# Fitting a nanobody around a helix phenylalanine

A phenylalanine on one helix of the target, a nucleotidyltransferase domain-containing protein from a Deltaproteobacteria bacterium, drew in side chains from the framework, CDR1 and CDR3 of a 123-residue nanobody. Both the structures and the binding changes described here came from computational prediction, with nothing measured.

Target: MRHIISLSSVKAIYLNREELLEELKKACEDALKKFPTIREILLFGSLARGEETGLSDIDLFIVAENLPDNPFERIKPYFDFFADRLKIGIDIIVVNPSEKENFKELLKNSLPLIVRSKEV

Starting nanobody: QVQLVESGGGLVQAGGSLRLSCAASGRTSGISLMGWFRQAPGKERESVAAIEWRNGSAHYADSVKGRFTISRDNSKNTVYLQMNSLKPEDTAVYYCAALVEYFGPPASYEIYWGQGTQVTVSS

Computed backbone of the complex, before any changes:
């Protein structure tokens, strides 16, 4: 029952982790349609580790091709896409495939949400 | 509103070193990236280095990899750029930048810029 969930948008957006992950996977599927250069999307941070609180952001790691060299210019299209679909705070890291290796400690306990199939 | 204050620029001989600092103040709770850009006379502004504020992971332009190191001190909301093995082509105005995320709906972000600090590398 979602009683009193109208008290705070932070508190009331999702009932549980499973509901949030279902919505996130749907958003990732749609992201692959809109952004053909995405190769992977991983969840990291507290939500990936099952340590989330009601104030946790969604921490997304996006591996994509053909990115601007300027990391400050990579984020806008993906941030806008996920922010429109998810109703809580979002932290997004966007890297090309060769840069992913530099983040292996961050991604140690990550949860792969989607991986684009190799073209044959 | 975020204010960025750079320091550490100056004149240095080729092969020398400089350390730039940038302190962020104001509404800093949403900082997700900080970094450095540079603009030489007659050229477009280009990224130099950036650091993910959440975990300290760094990005570098190819032209500076192995020579420049970006780092942070979260307790001071300060980012640093250690510039070693400087070359005349590193001569530019260096700008600090911060990407700040805001809770929605919809969530949004803004990029804030410092005033710039001159770095001049003589041959």
């Amino acid at each position: 029952m979602r009683h009193i969930i109208s008290l705070s948008s932070v508190k009331a957006i999702y009932l549980n982790r499973e509901e949030l992950l279902e919505e996130l996977k749907k958003a990732c599927e749609d992201a692959l349609k809109k952004f053909p250069t995405i190769r992977e999307i991983l969840l990291f941070g507290s939500l990936a580790r099952g340590e989330e609180t009601g104030l946790s952001d969604i921490d997304l790691f996006i591996v994509a091709e053909n990115l601007p060299d300027n990391p400050f210019e990579r984020i806008k299209p993906y941030f806008d896409f996920f922010a429109d679909r998810l109703k809580i705070g979002i932290d997004i890291i966007v890297v090309n495939p060769s840069e992913k290796e530099n983040f292996k400690e961050l991604l140690k306990n990550s949860l792969p949400l989607i991986v684009r199939s190799k073209e044959v | 509103q975020v204010q960025l204050v750079e320091s550490g620029g100056g004149l240095v001989q080729a092969g020398g070193s400089l350390r730039l600092s940038c302190a962020a103040s104001g509404r800093t709770s949403g900082i997700s990236l900080m970094g450095w850009f540079r603009q030489a006379p007659g050229k477009e502004r280009e990224s130099v280095a950036a650091i993910e504020w959440r975990n300290g992971s760094a990005h570098y332009a190819d032209s500076v990899k192995g020579r420049f190191t970006i780092s942070r001190d979260n307790s001071k909301n300060t980012v640093y750029l250690q510039m070693n093995s400087l070359k005349p082509e590193d001569t530019a105005v260096y700008y600090c930048a911060a990407l700040v995320e805001y809770f929605g709906p919809p969530a949004s972000y803004e990029i804030y810029w410092g005033q710039g600090t001159q770095v001049t590398v003589s041959s």

That residue was the target's Phe72, surrounded by the nanobody's Leu33, Phe37, Ala97, Leu99 and Ile111. CDR3 continued along the helix to the target's Lys76 and Phe79, while CDR2 reached the target's Phe103 and two strand aspartates, Asp59 and Asp91. Numbering runs sequentially along each chain, without an antibody scheme.

Each variant was built on the best design so far, the working design, and compared with it. Swaps, which always refer to the nanobody, came in groups, so no effect could be pinned on one alone.

## The Phe72 helix and its surroundings

The first variant combined A50N and F103M. Ala50 had grazed the target's Pro71 and Phe72, and the nanobody's Phe103 had rested against the target's Val10 and Gly89. Predicted binding was far weaker, and no reliable pose emerged. A polar amide may have been a poor neighbour for the nonpolar rings near position 50.

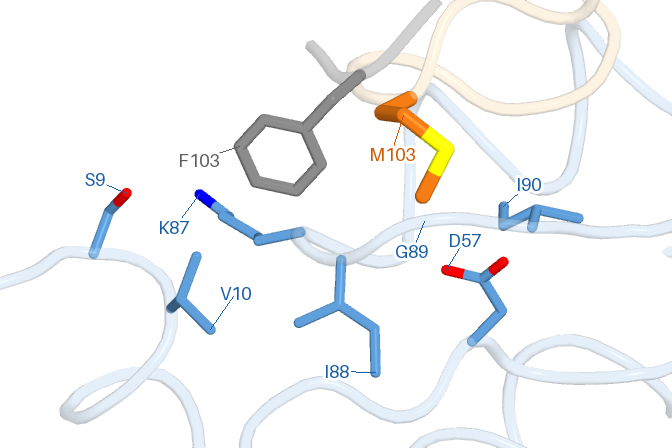
F103M on the earlier pose near the target's Val10 and Gly89, with the old side chain gray, the new one orange and target residues blue. Each close-up shows one of several predicted models, with close polar atoms joined by dashes; a bond that most other predictions lack is treated as absent in the text.

Next came E52L and A97F. Glu52 had lain against the target's Ile93 and Phe103, and Ala97 against its Phe72. This variant ranked far worse, with no dependable placement on the target. An aromatic ring may have needed more room than the alanine's site offered.

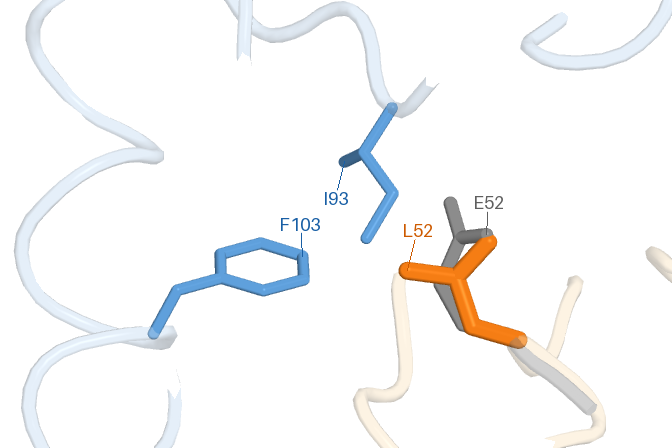
E52L on the earlier pose, beside the target's Ile93 and Phe103.

F103L and Y109S changed CDR3, where Phe103 had touched the target's Val10 and Gly89, and Tyr109 its Lys76 and Phe79. The pair made predicted binding much weaker. The pose shifted: Leu103 kept only Gly89, while Ser109 stayed against Phe79 and hydrogen-bonded to the target's Lys76 and Asp80. Those bonds apparently did not repay the loss of nonpolar surface or of CDR2's contacts with the target's Ile93 and Leu106.

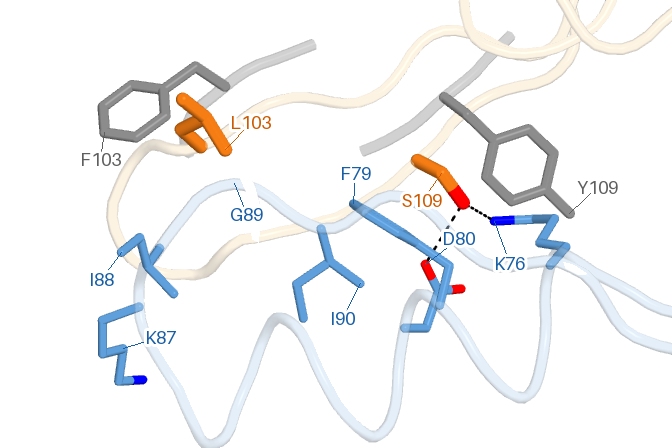
Y109S and F103L with the target's Lys76, Phe79, Asp80 and Gly89.

G35K and S57N replaced a glycine at the fringe of the target's Phe72 and a serine against its Phe103. The result ranked far worse and could not be placed with confidence. Lysine probably brought bulk and charge into a tight, nonpolar space.

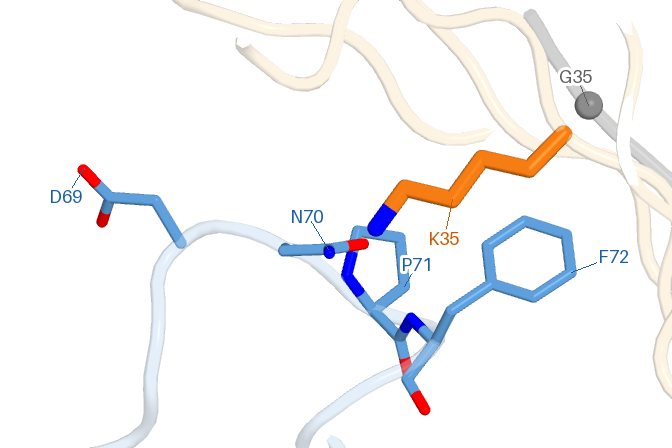
G35K on the earlier pose, near the target's Pro71 and Phe72.

## The acidic strands and the Phe79 flank

R54Y came with E101D. Arg54 had formed salt bridges with the target's Asp59 and Asp91, while Glu101 had touched its Phe79 and sat close to the like-charged Asp91. Predicted binding fell sharply, leaving no trustworthy pose. The swaps removed a complementary charge and kept a repulsive one, a likely explanation.

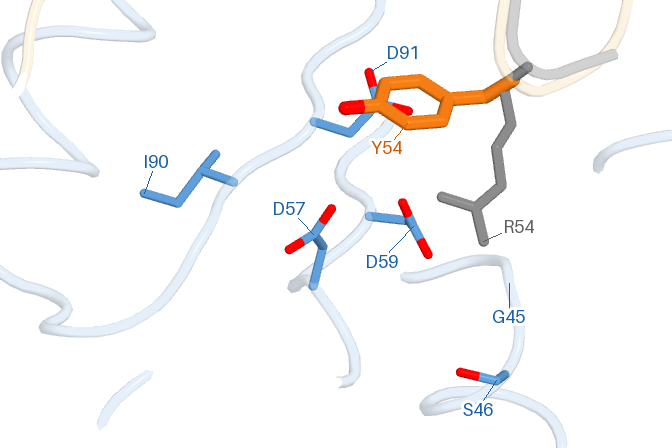
R54Y on the earlier pose, near the target's Asp59 and Asp91.

E101G removed that same glutamate from beside the target's Phe79 and Asp91, and I111L reshaped a side chain touching its Phe72. The variant ranked far worse, without a settled pose. Any relief from losing the charge may have been outweighed by lost packing, a looser loop or leucine's different branching.

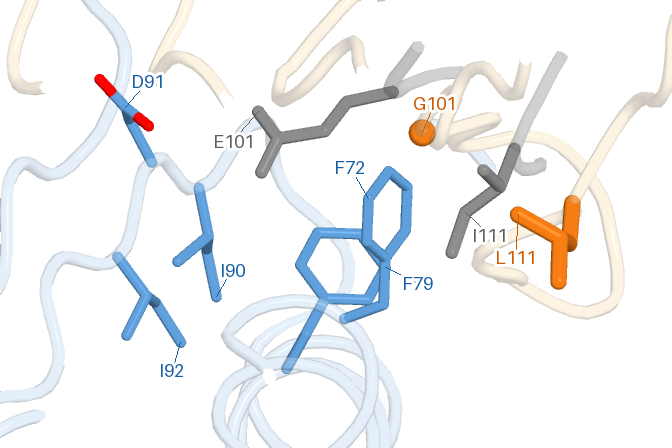
E101G and I111L with the target's Phe72, Phe79 and Asp91.

In A107G with E110Y, the alanine had touched the target's Phe79 and the glutamate had lacked a steady partner. Much weaker binding was predicted, and the pose was uncertain. Glycine may have made CDR3 too flexible, though the contacts offered no firm explanation.

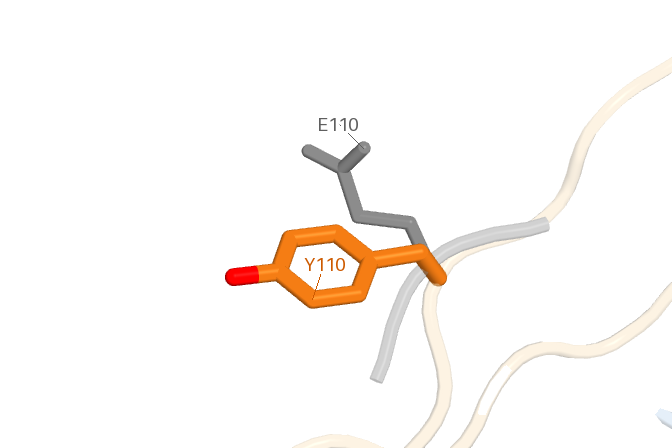
E110Y on the earlier pose, with no target residue close enough to draw.

## CDR2 and CDR3 on either side of the strands

G35R and N55V altered the glycine bordering the target's Phe72 and an asparagine touching its Leu106. Together they ranked far worse and gave no credible complex. Like lysine, arginine was probably too large for position 35.

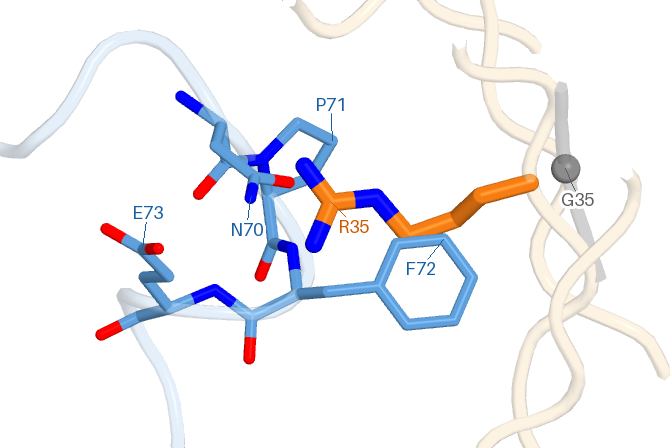
G35R on the earlier pose, near the target's Pro71, Phe72 and Glu73.

E52N shortened and neutralized the residue against the target's Ile93 and Phe103, while A107G removed a methyl group from beside its Phe79. Predicted binding was far weaker, with no convincing pose. A107G had now appeared in two such variants, which cast suspicion on it without clearing E52N.

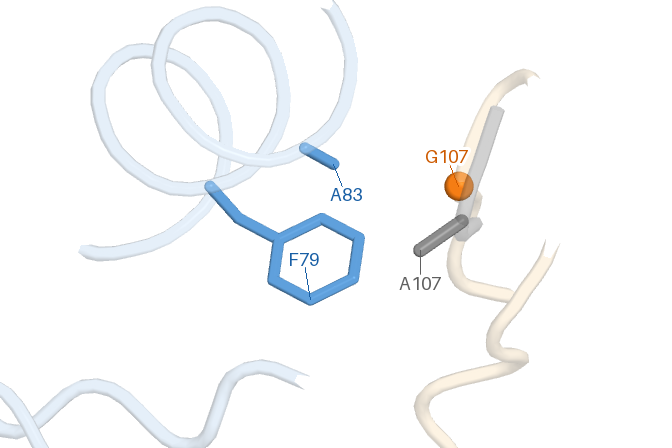
A107G beside the target's Phe79 and Ala83.

E52Q and E101Y replaced the glutamate against the target's Ile93 and Phe103 and the one beside its Phe79 and Asp91. This variant ranked far better and became the working design. Gln52 kept Phe103, while Tyr101 spread across Ile75, Phe79 and Asp91 and hydrogen-bonded to the backbone of the target's Ile92. The nanobody's Asn55 and His59 also gained hydrogen bonds, to the target's Asn102 backbone and Glu99 respectively. Shedding negative charge near an acidic patch probably helped, provided that enough side chain remained for packing.

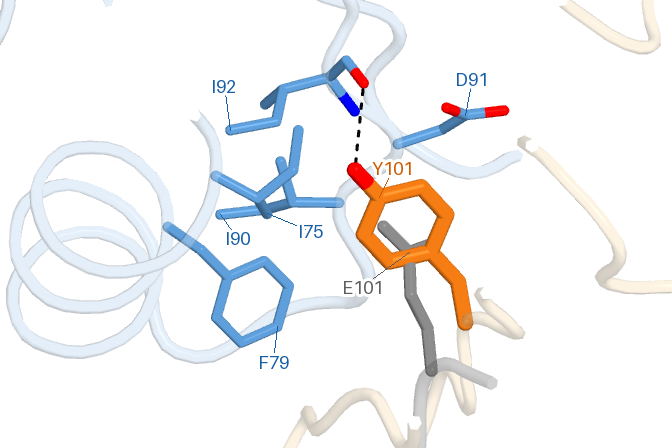
E101Y with the target's Ile75, Phe79, Asp91 and Ile92.

Q52N, N55G and I111A then trimmed three side chains. Gln52 and Asn55 had touched the target's Phe103, Asn55 had bonded to its Asn102 backbone, and Ile111 had met its Phe72. Predicted binding dropped steeply. Asn52 still reached Phe103, but Gly55 and Ala111 had no steady partners, and Tyr101 traded its backbone bond from the target's Ile92 to Ile90. The smaller residues probably left both aromatic rings less well covered.

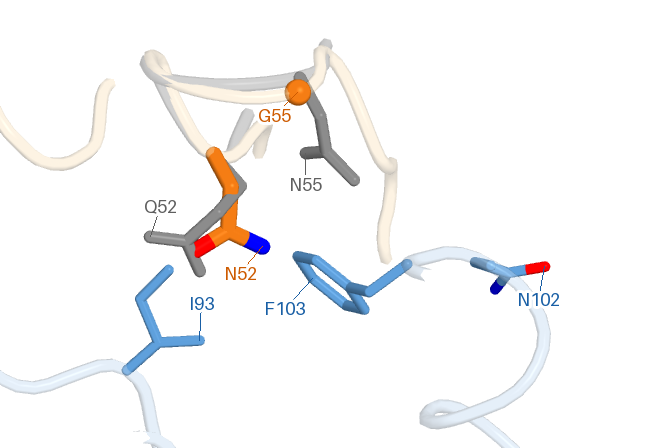
Q52N and N55G near the target's Ile93, Asn102 and Phe103.

## Along the helix from Pro71 to Phe79

A50I and Y101L followed. Ala50 had touched the target's Pro71 and Phe72, and Tyr101 had contacted its Ile75, Phe79 and Asp91 and the Ile92 backbone. Predicted binding was stronger, so both swaps were kept. Ile50 met the same rings, Leu101 retained only Phe79, and the nanobody's His59 exchanged the target's Glu99 for hydrogen bonds to Asp69. Isoleucine may have filled its space more fully, and the tyrosine's hydrogen bond was evidently dispensable here.

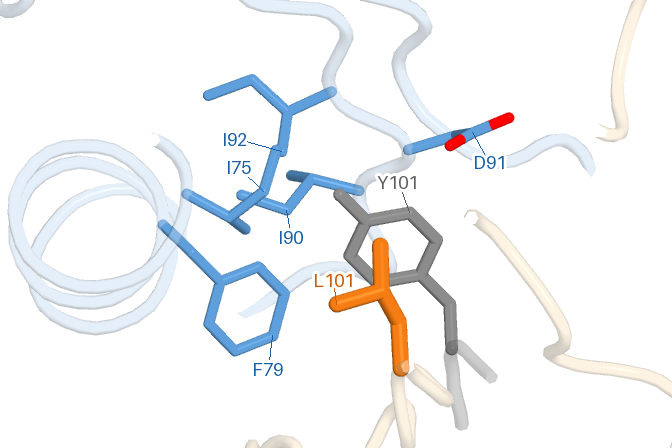
Y101L with the target's Ile75, Phe79, Asp91 and Ile92.

F103P, P105I and Y109V remodelled CDR3. The nanobody's Phe103 had touched the target's Gly89, Pro105 had had no steady partner, and Tyr109 had leaned on the target's Lys76. The trio ranked better and was carried forward. Val109 reached both Lys76 and Phe79, whereas Pro103 only skimmed Val10 and Gly89, and Ile105 made no lasting contact. Valine may have fitted the helix more snugly, or moving the proline may have favored a useful loop shape.

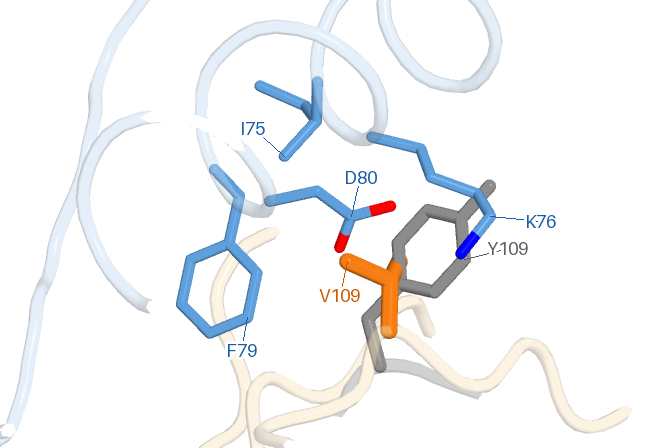
Y109V with the target's Ile75, Lys76, Phe79 and Asp80.

G35Y and G104F put rings in place of glycines, the first on the edge of the target's Phe72 and the second without a steady contact. Far weaker binding was predicted, and no pose could be trusted. Every large residue tried at position 35 had fared this way, suggesting a lack of room regardless of charge, although each had a companion swap.

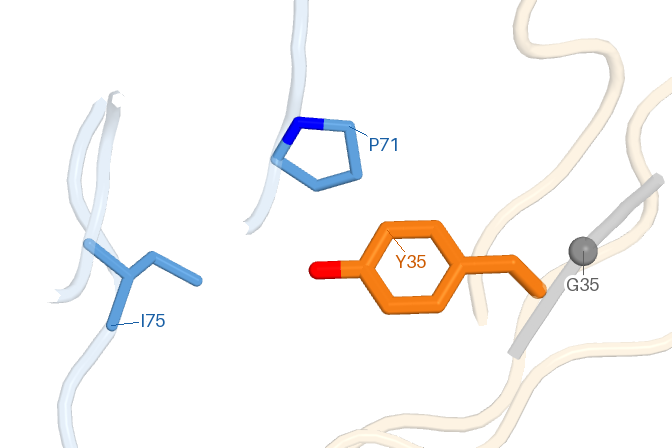
G35Y near the target's Pro71 and Ile75.

## The pocket around Phe72 and its rim

I50A and L99G shrank residues that had touched the target's Phe72, along with its Pro71 and Ile75 respectively. The variant ranked far worse. Ala50 kept its partners, but Gly99 hardly reached Phe72, and the nanobody's His59 lost its side-chain bond to the target's Asp69. Although the nanobody's Leu33 picked up Ile75, the pocket was probably left too hollow.

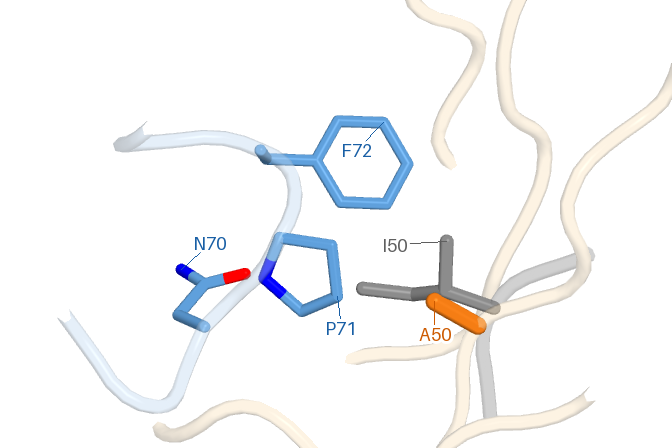
I50A with the target's Asn70, Pro71 and Phe72.

N55T and A97K changed residues resting on the target's Phe103 and Phe72 respectively. Predicted binding was weaker. Both contacts survived and Thr55 added the target's Leu106, but the nanobody's Phe37, Arg54 and His59 lost interactions with Asn70, Leu106 and Asp69 respectively. A long, charged lysine may have unsettled the nonpolar pocket.

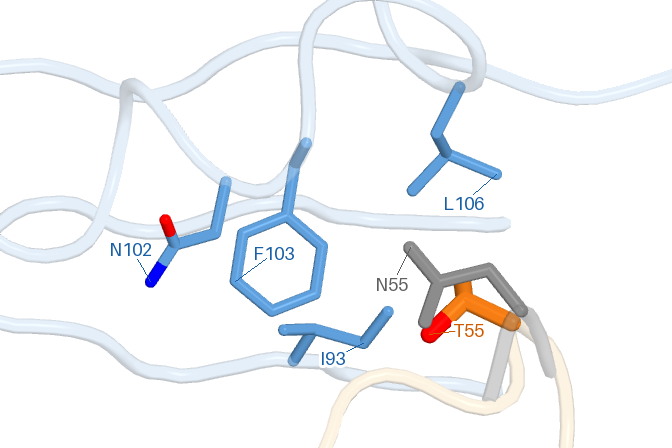
N55T with the target's Ile93, Asn102, Phe103 and Leu106.

L99N, A107S and I111P came together. Leu99 had touched the target's Phe72 and Ile75, Ala107 its Phe79, and Ile111 its Phe72. This combination ranked far worse. In a shifted pose, Asn99 and Pro111 still met Phe72, but Asn99 missed Ile75 and Ser107 had no steady partner. Polar side chains likely suited this greasy face poorly, and proline may have bent the loop.

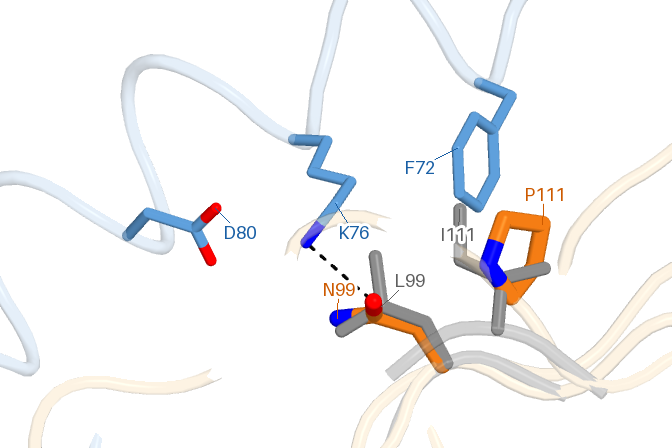
L99N and I111P near the target's Phe72, Lys76 and Asp80, with the old binder laid onto the new pose.

I105L, S108L and V109Y revisited CDR3, where Ile105 had lacked a steady contact, Ser108 had brushed the target's Phe79, and Val109 had touched its Lys76 and Phe79. Weaker binding was predicted. Yet Leu105 reached the target's Lys87, Leu108 still brushed Phe79, and Tyr109 added Ile75 and a hydrogen bond to the Phe72 backbone. These richer contacts did not explain the decline.

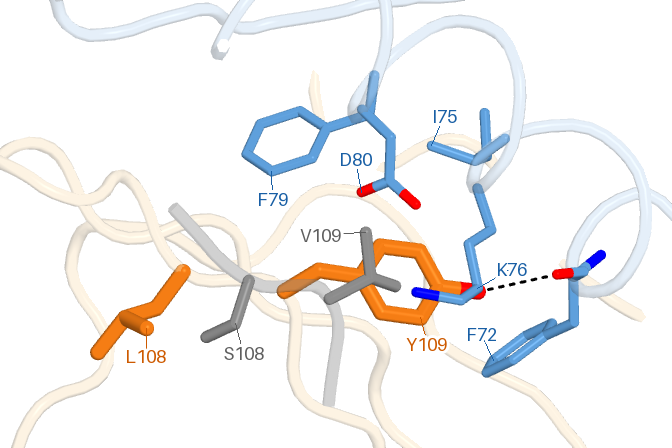
V109Y and S108L with the target's Phe72, Ile75, Lys76, Phe79 and Asp80.

## The whole interface

The best design carried A50I, E52Q, E101L, F103P, P105I and Y109V. It ranked far better than the starting nanobody, and its interface was predicted with confidence.

Final nanobody: QVQLVESGGGLVQAGGSLRLSCAASGRTSGISLMGWFRQAPGKERESVAIIQWRNGSAHYADSVKGRFTISRDNSKNTVYLQMNSLKPEDTAVYYCAALVLYPGIPASVEIYWGQGTQVTVSS

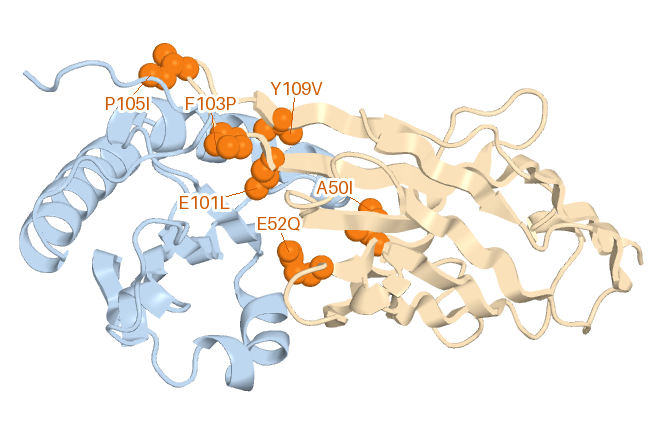
The final complex, with the target pale blue, the nanobody pale orange and side chains that differ from the start as orange spheres.

The predictions favored a close, nonpolar enclosure for the target's Pro71 and Phe72, built from the nanobody's Leu33, Phe37, Ile50, Ala97, Leu99 and Ile111, with Gly35 left small. At the target's Phe79, they favored the aliphatic Leu101, Ala107 and Val109. In CDR2, the preferred arrangement set neutral, polar Gln52, Asn55 and Ser57 against the target's Phe103, positive Arg54 against its Asp59 and Asp91, and hydrogen-bonding His59 against its Asp69.

Because swaps were always combined, the cautions remained inferences. The predictions argued against bulk at nanobody positions 35 and 97, acids at 52 and 101, losing Arg54, and trimming or adding polarity to the side chains covering the helix. Extra hydrogen bonds did not reliably improve predicted binding on this largely nonpolar site.